# Shaping a minibinder to the surface of FliS

A binder must cover nonpolar surface without stranding charged groups away from water. The surface in question belongs to FliS, a flagellar secretion chaperone from Myxococcia, where leucine, isoleucine and aromatic side chains lie among acidic and basic ones. A 71-residue minibinder lays two helices against it. All structures and effects reported here are computed rather than measured.

Target sequence: MHNPYQSSRVLTADRGQLLLMLYDGALRFNGQAVDEIGRGQYLKALPYMRRVMAIVQELSAMLDHSRAPEICANLERLYQFVLDRIVAAQTDRSAKPLADVTRILGDLRQTWQEALEKANDKKPMERTG

Starting binder: EESEESEESEESKEKIRKLIEKLREDARSLRKIIENLDEDDEDDEIIKIMAKNMLNIVEDILESFEEELAQ

This is the structural model for those sequences.
């Protein structure tokens, strides 16, 4: 019974919560990669960076282009920019590009939280009083 | 004395310039979305939140790279 189009005239609460959890996971793994690089443990940072990349790819796959194609295209470009910064961190063996990942994903997470709260405010209120 | 550093510095600045151009294109796209929004359409409110906040994100990152380029 769970149809993505039926459940997301924007997003259902279930998909909205999943979206925020994915952002939180990506931010945590990115922070762990930064920490490991700072300790000189670049090889230990690699799996964390791959997990961030996988999450960003999942976030991109969750986009419903039929409803807001121009916003989705811009989100995809931001996600691609994030992926490019992670690759630069790998190439440079540096945490510096990962600061951009933290800023973008953190701000996008806040943006989605605001958007989901606004969508929840639009649901019909039943007045019995 | 600093010939190699100068060459690497210019190569790094060129990468930053390319990133800036991509971000400027994204900012232009987002401004166009905002211009075309119907302020009276409630269905556009989510798109408005997304576009305005994404524009702020892009502009903040642009400022950071422009500062880095100036170094």
């Amino acid at each position: 019974m769970h149809n993505p189009y039926q459940s997301s005239r924007v997003l259902t609460a279930d998909r909205g919560q999943l979206l925020l959890m994915l952002y939180d996971g990506a931010l945590r793994f990115n922070g762990q990669a930064v920490d490991e690089i700072g300790r000189g443990q670049y090889l230990k940072a690699l799996p964390y960076m791959r997990r961030v990349m996988a999450i960003v790819q999942e976030l991109s796959a969750m986009l419903d282009h039929s409803r807001a194609p121009e916003i989705c295209a811009n989100l995809e470009r931001l996600y691609q920019f994030v992926l490019d910064r992670i690759v630069a961190a790998q190439t440079d063996r540096s945490a510096k590009p990962l600061a951009d990942v933290t800023r973008i994903l953190g701000d996008l997470r806040q943006t989605w939280q605001e958007a989901l709260e606004k969508a929840n405010d639009k649901k019909p209120m039943e007045r019995t009083g | 004395e600093e010939s190699e550093e100068s060459e690497e510095s210019e190569e790094s600045k060129e990468k930053i310039r390319k990133l800036i151009e991509k971000l400027r294109e994204d900012a232009r796209s987002l401004r166009k979305i905002i211009e075309n929004l119907d302020e009276d359409d409630e269905d556009d409110e989510i798109i408005k939140i997304m576009a305005k906040n994404m524009l702020n994100i892009v502009e903040d990152i642009l400022e950071s790279f422009e500062e880095e380029l100036a170094q």

Every mutation is in the binder, and each mutant is made from and compared with the current lead, initially the starting design.

## The middle of helix 1 and the length of helix 2

Problem: What does D26L do in helix 1?

Solution: It is predicted to stabilize the complex. Binder Asp26 forms a salt bridge with target Arg77. Leucine gives that up but still lies against Arg77, and also reaches target Asn74 and Leu78. The added nonpolar packing probably outweighs the lost charge pair. This mutant becomes the current lead.

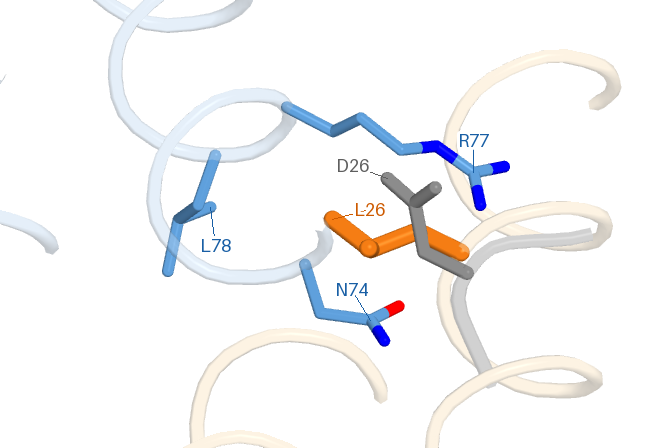
D26L beside target Asn74, Arg77 and Leu78, with the old side chain gray, the new one orange and target residues blue. Throughout, dashed lines are the polar contacts of just the one model drawn; the text follows the consensus of the predictions, so the two can differ.

Problem: How does E42A, near the start of helix 2, fare?

Solution: It is predicted to be neutral and is not kept. Binder Glu42 makes a backbone hydrogen bond with target Lys122, whereas alanine only grazes it, suggesting that this contact contributes little.

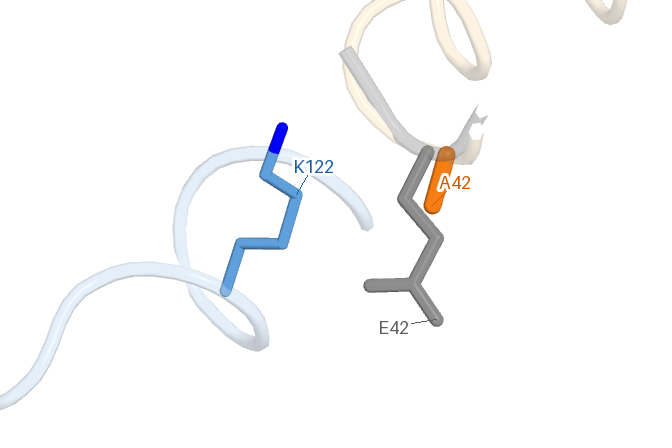
E42A beside target Lys122.

Problem: What follows from exchanging isomers with I61L?

Solution: The mutant scores above the current lead and replaces it. Binder Ile61 contacts target Arg103 and Ile104. Leucine keeps Ile104, and binder Phe65 settles against target Phe81. Leucine branches farther from the backbone and favors helices more, either of which may improve the fit.

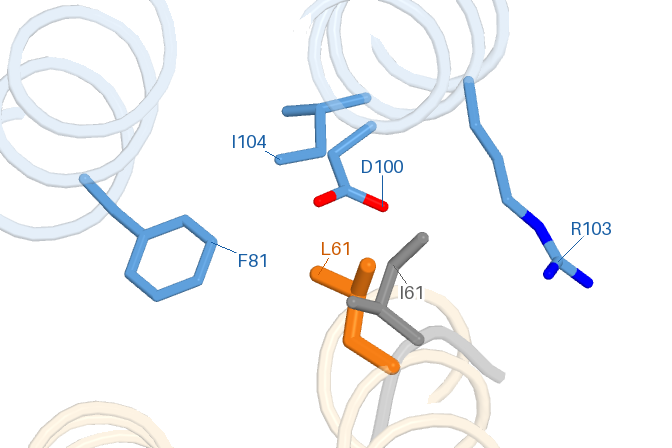
I61L with target Phe81, Asp100, Arg103 and Ile104.

Problem: What is the effect of D43F?

Solution: Predicted binding is essentially unchanged, so the current lead stays. The binder trades Asp43's salt bridge with target Lys122 for phenylalanine packing against Arg67 and Ala68 in a target loop. Binder Glu45 takes over the salt bridge, which may help balance the exchange.

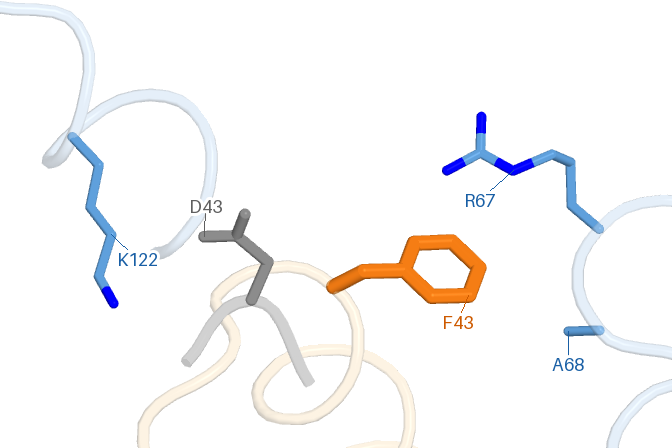
D43F with target Arg67, Ala68 and Lys122.

## The helix 2 face

Problem: How do D43N, M50E, N53T and D60L fare together?

Solution: They are predicted to destabilize the complex severely and are dropped. No reliable binding arrangement emerges, so the new contacts are unknown. The mutations remove binder salt bridges to target Lys122 and Arg103, and alter Asn53, which hydrogen-bonds to target Glu114. A charge replacing binder Met50 beside target Ile71 and Trp112 is a plausible culprit, but is not tested alone.

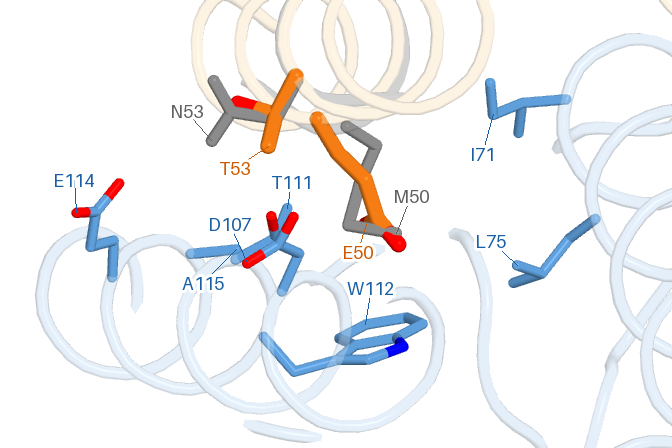
M50E and N53T laid onto the earlier design's pose, near target Ile71, Thr111, Trp112 and Glu114.

Problem: What happens with M54R?

Solution: This mutant scores far below the current lead and is discarded. Binder Met54 rests on target Ile71, Asn74 and Leu75, and with arginine the model cannot place the binder confidently. This largely nonpolar site probably cannot compensate a buried charge.

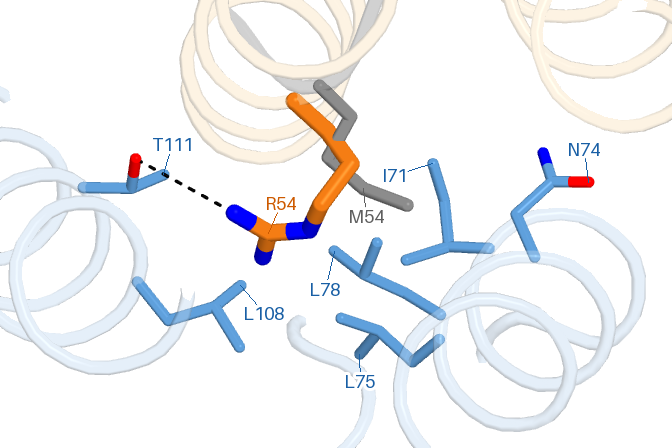
M54R with target Ile71, Asn74, Leu75 and Leu78.

Problem: What does an aromatic ring bring in M50F?

Solution: It scores level with the current lead and is not adopted. Phenylalanine keeps methionine's contacts with target Ile71, Thr111 and Trp112 and adds Leu75 and Ala115, while binder Met54 loses Ile71. Extra bulk seems to redistribute the packing without improving it.

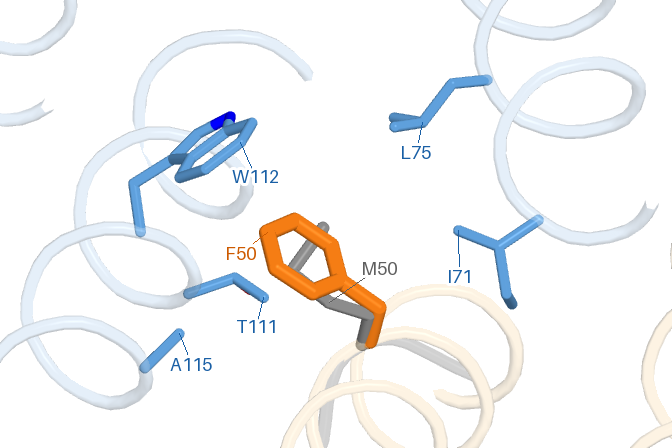
M50F with target Ile71, Leu75, Thr111, Trp112 and Ala115.

Problem: How does S64V affect the far end of helix 2?

Solution: It is predicted to impair binding and is left behind. Both serine and valine only brush target Arg103, but in the mutant, binder Phe65 loses target Phe81. Valine's branching next to the backbone may disturb this turn of the helix.

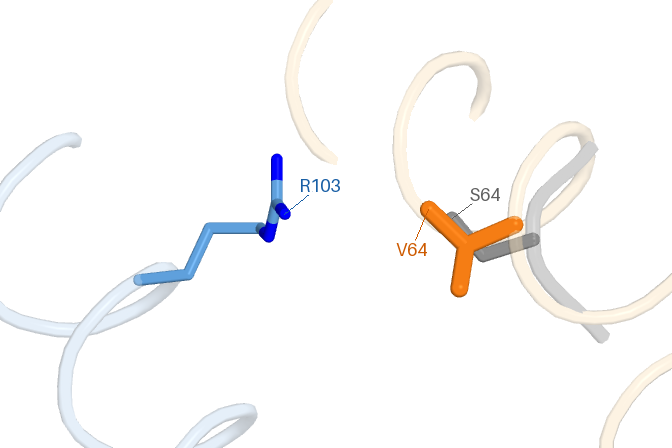
S64V beside target Arg103.

Problem: What is the joint effect of E21K, D43F, E45S and M50V?

Solution: The set is predicted to be beneficial, and all four mutations enter the current lead. Binder Phe43 again meets target Arg67 and Ala68, and the smaller Val50 preserves contact with target Ile71, Thr111 and Trp112. Binder position 21 has no lasting target contact before or after, and position 45 shifts from skimming target Lys122 to skimming Lys118. D43F alone is neutral, so the gain appears to need at least one other mutation, but the contacts do not reveal which.

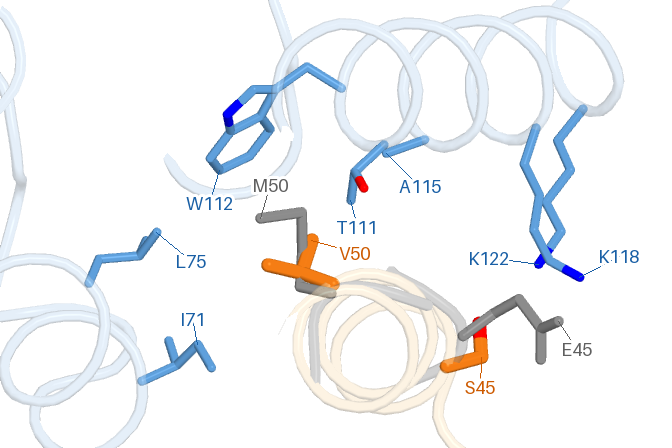
M50V and E45S with target Ile71, Thr111, Trp112, Lys118 and Lys122.

## Contacts along both helices

Problem: What comes of shortening a helix 1 side chain with I33A?

Solution: The predicted effect is negligible, and the current lead stands. Alanine loses most of isoleucine's contact with target Glu70 and Ile71. Binder Asn36 now hydrogen-bonds to Glu70 and binder Ala51 meets Ile71, so neighbors may compensate.

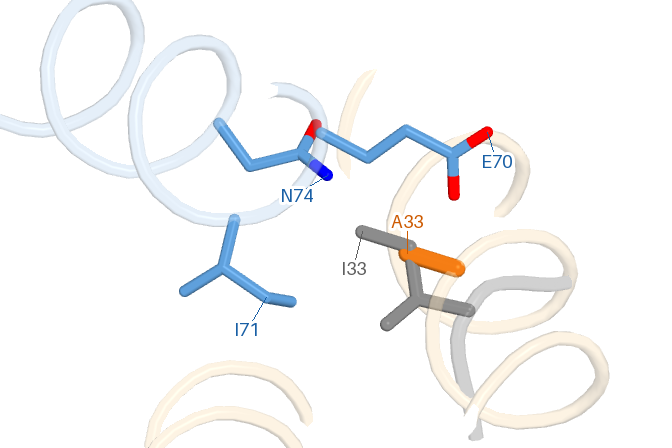
I33A with target Glu70, Ile71 and Asn74.

Problem: How does the combination L30N, I47W, I57N and F65R perform?

Solution: It is predicted to be strongly deleterious and is set aside. Binder Trp47 adds target Ala68 and Trp112, but binder Val50 and Met54 lose target Ile71. Binder Asn30 retains little contact with target Asn74, and Asn57 loses target Leu108. Binder Arg65 pairs with target Asp100 while approaching the like-charged Arg85. Eroded nonpolar packing may explain the result, though no mutation can be singled out.

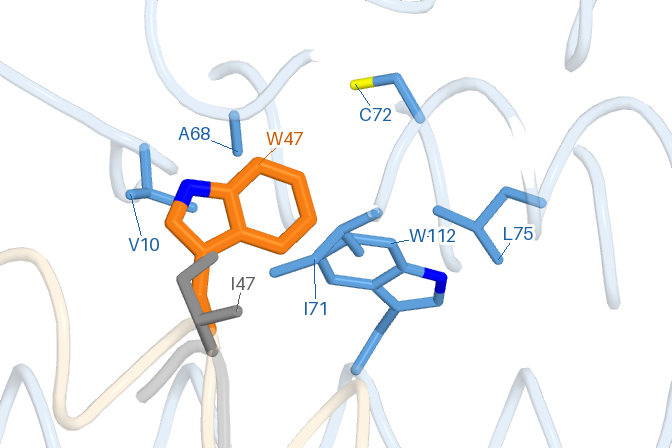
I47W with target Ala68, Ile71, Leu75 and Trp112.

Problem: What do K22L, E25R, N53R and S64N do together?

Solution: They are predicted to impair binding greatly and are not retained. Binder position 22 loses its salt bridge with target Asp84, and Arg25 brings positive charge near target Arg77. Binder Arg53 swaps hydrogen bonds to target Thr111 and Glu114 for a salt bridge with Glu114, while Asn64 finds no steady partner. The new charge pair apparently cannot offset the other changes.

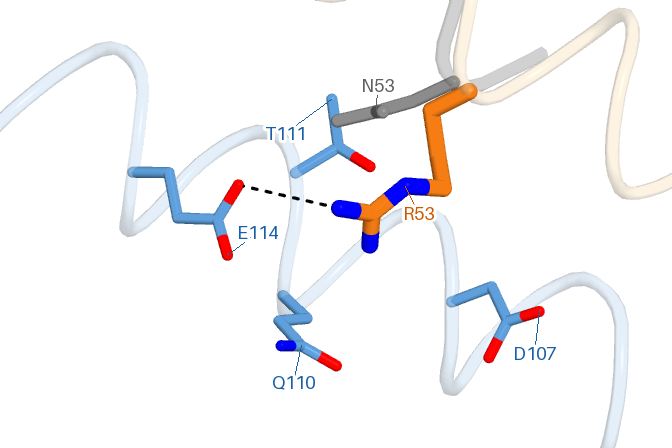
N53R with target Asp107, Gln110, Thr111 and Glu114.

Problem: How does helix 2 respond to E42M, I47E, I49V and L61F?

Solution: The mutant falls far below the current lead in predicted binding and is dropped. Binder Met42 still touches target Lys122, Val49 loses target Glu114, and Phe61 adds target Arg103. Binder Glu47 puts a charge against nonpolar target Ile71. Binder Val50, Met54 and Ile57 each lose a hydrophobic partner, suggesting that the whole helix seats less well.

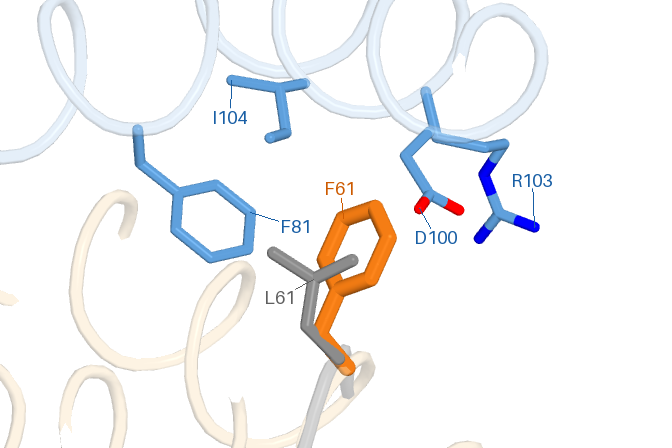
L61F with target Phe81, Asp100, Arg103 and Ile104.

## The helix 1 face and its helix 2 neighbors

Problem: What does the larger side chain of L19W do?

Solution: It is predicted to destabilize the complex, so leucine stays. Tryptophan keeps leucine's contacts with target Phe81 and Arg85 and adds Asp84. The contacts offer no clear explanation for the decline.

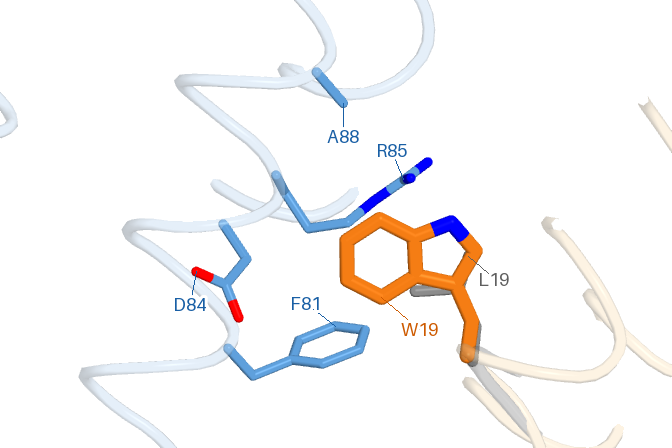
L19W with target Phe81, Asp84, Arg85 and Ala88.

Problem: What about the isomer swap L30I?

Solution: It is predicted to be neutral and is not taken forward. Both side chains lie against target Asn74, so this site seems indifferent to their branching.

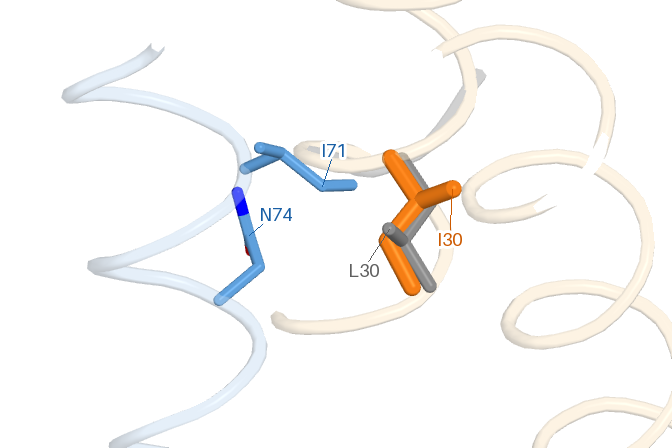
L30I with target Ile71 and Asn74.

Problem: Where do E25L, S45R, V50M and N53K leave the design?

Solution: The mutant scores far below the current lead, which is kept. Binder Leu25 and Arg45 lose their predecessors' faint target contacts, and Met50 touches the same residues as valine. Binder Lys53 rests on target Asp107 and Thr111 but lacks asparagine's hydrogen bonds to Thr111 and Glu114. That loss is a possible cause, not an isolated one.

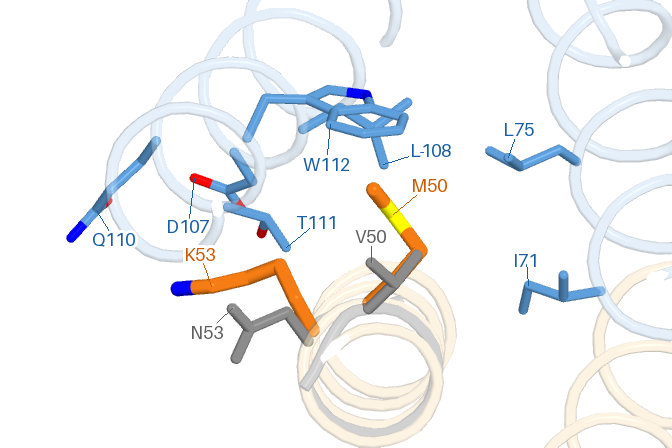
V50M and N53K with target Ile71, Asp107, Thr111 and Trp112.

Problem: What results from S29A, F43M, I46V and L61P?

Solution: A large destabilization is predicted, and none is kept. Binder Ala29 cannot make serine's hydrogen bond to target Asn74, Met43 leaves the target loop, and Val46 loses target Ala119. Binder Pro61 gives up target Asp100 and Ile104 and may also distort helix 2, although its share of the damage is unknown.

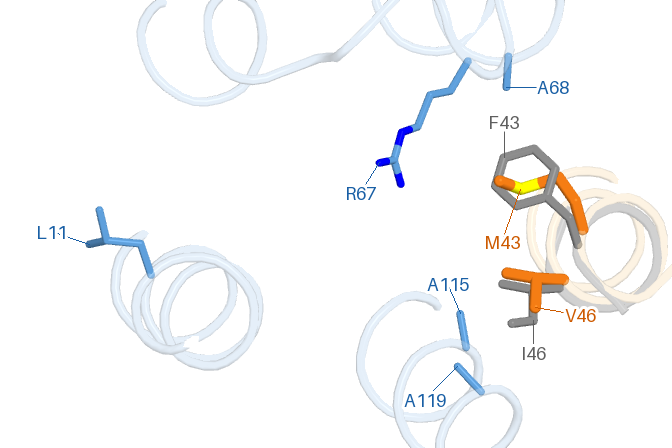
F43M and I46V with target Arg67, Ala68, Ala115 and Ala119.

Problem: How does L23F fare beside target Phe81?

Solution: It is predicted to be highly deleterious and is rejected. The ring touches Phe81 as leucine does, but binder Leu19 loses target Arg85, and binder Lys22 loses its salt bridge with target Asp84. The extra bulk probably displaces this stretch of helix 1.

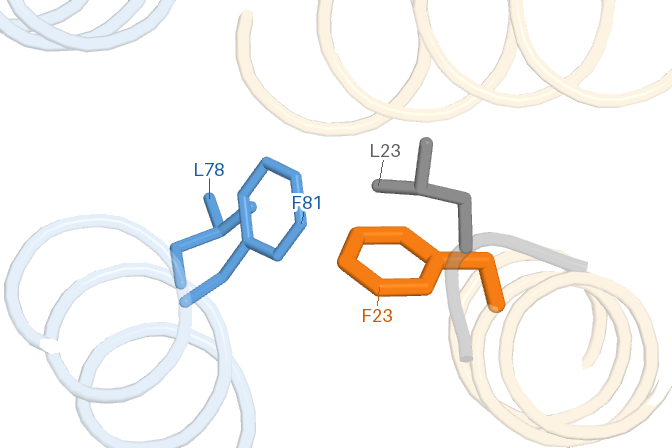
L23F with target Leu78 and Phe81.

Problem: What is the outcome of L26K, E42N, S45N and I49V?

Solution: They are predicted to impair binding severely and are discarded. No trustworthy pose emerges. The three helix 2 mutations alter binder residues near target Glu114, Lys118 and Lys122. L26K replaces the leucine lying on target Asn74, Arg77 and Leu78 with a charge that could repel Arg77, making it a likely but unproven contributor.

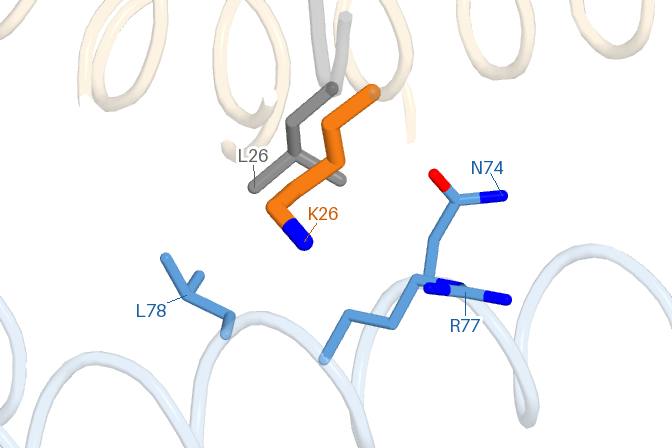
L26K with target Asn74, Arg77 and Leu78.

## What FliS asks of a binder

The best design carries E21K, D26L, D43F, E45S, M50V and I61L, and is predicted to bind far better than the start, with a confidently modelled interface.

Final binder: EESEESEESEESKEKIRKLIKKLRELARSLRKIIENLDEDDEFDSIIKIVAKNMLNIVEDLLESFEEELAQ

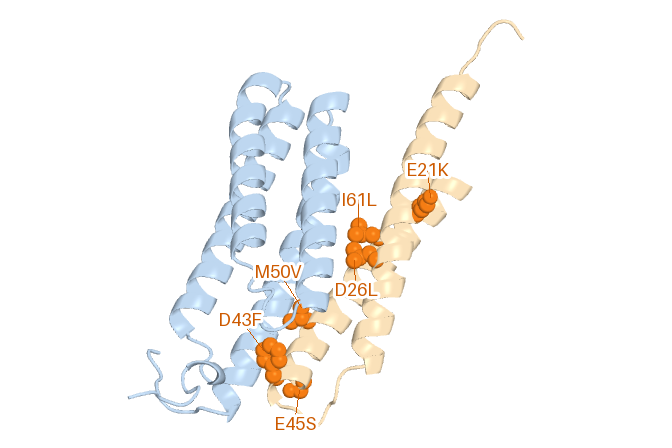
The final complex, with the target pale blue, the binder pale orange and side chains that differ from the start as orange spheres.

The predictions favor a nonpolar strip of moderately sized side chains. On binder helix 1, leucines at 19 and 23 cover target Phe81, and Leu26 reaches target Leu78. On helix 2, binder Ile47, Val50 and Met54 surround target Ile71, while Ile57 and Leu61 cover target Ile104. Binder position 50 accepts several hydrophobic shapes, and positions 30, 33, 42 and 43 each tolerate the substitution tested alone.

Polar partners line the edges: binder Lys22 with target Asp84, Ser29 with target Asn74, Asn53 with target Thr111 and Glu114, and Glu68 with target Lys96. These look worth keeping, though none is tested individually.

The predictions disfavor arginine at binder position 54, large aromatics at 19 and 23, and valine at 64. Less certainly, since the evidence comes from combined mutations, they argue against charges at 47 and 50, positive charge near target Arg77, and proline within helix 2.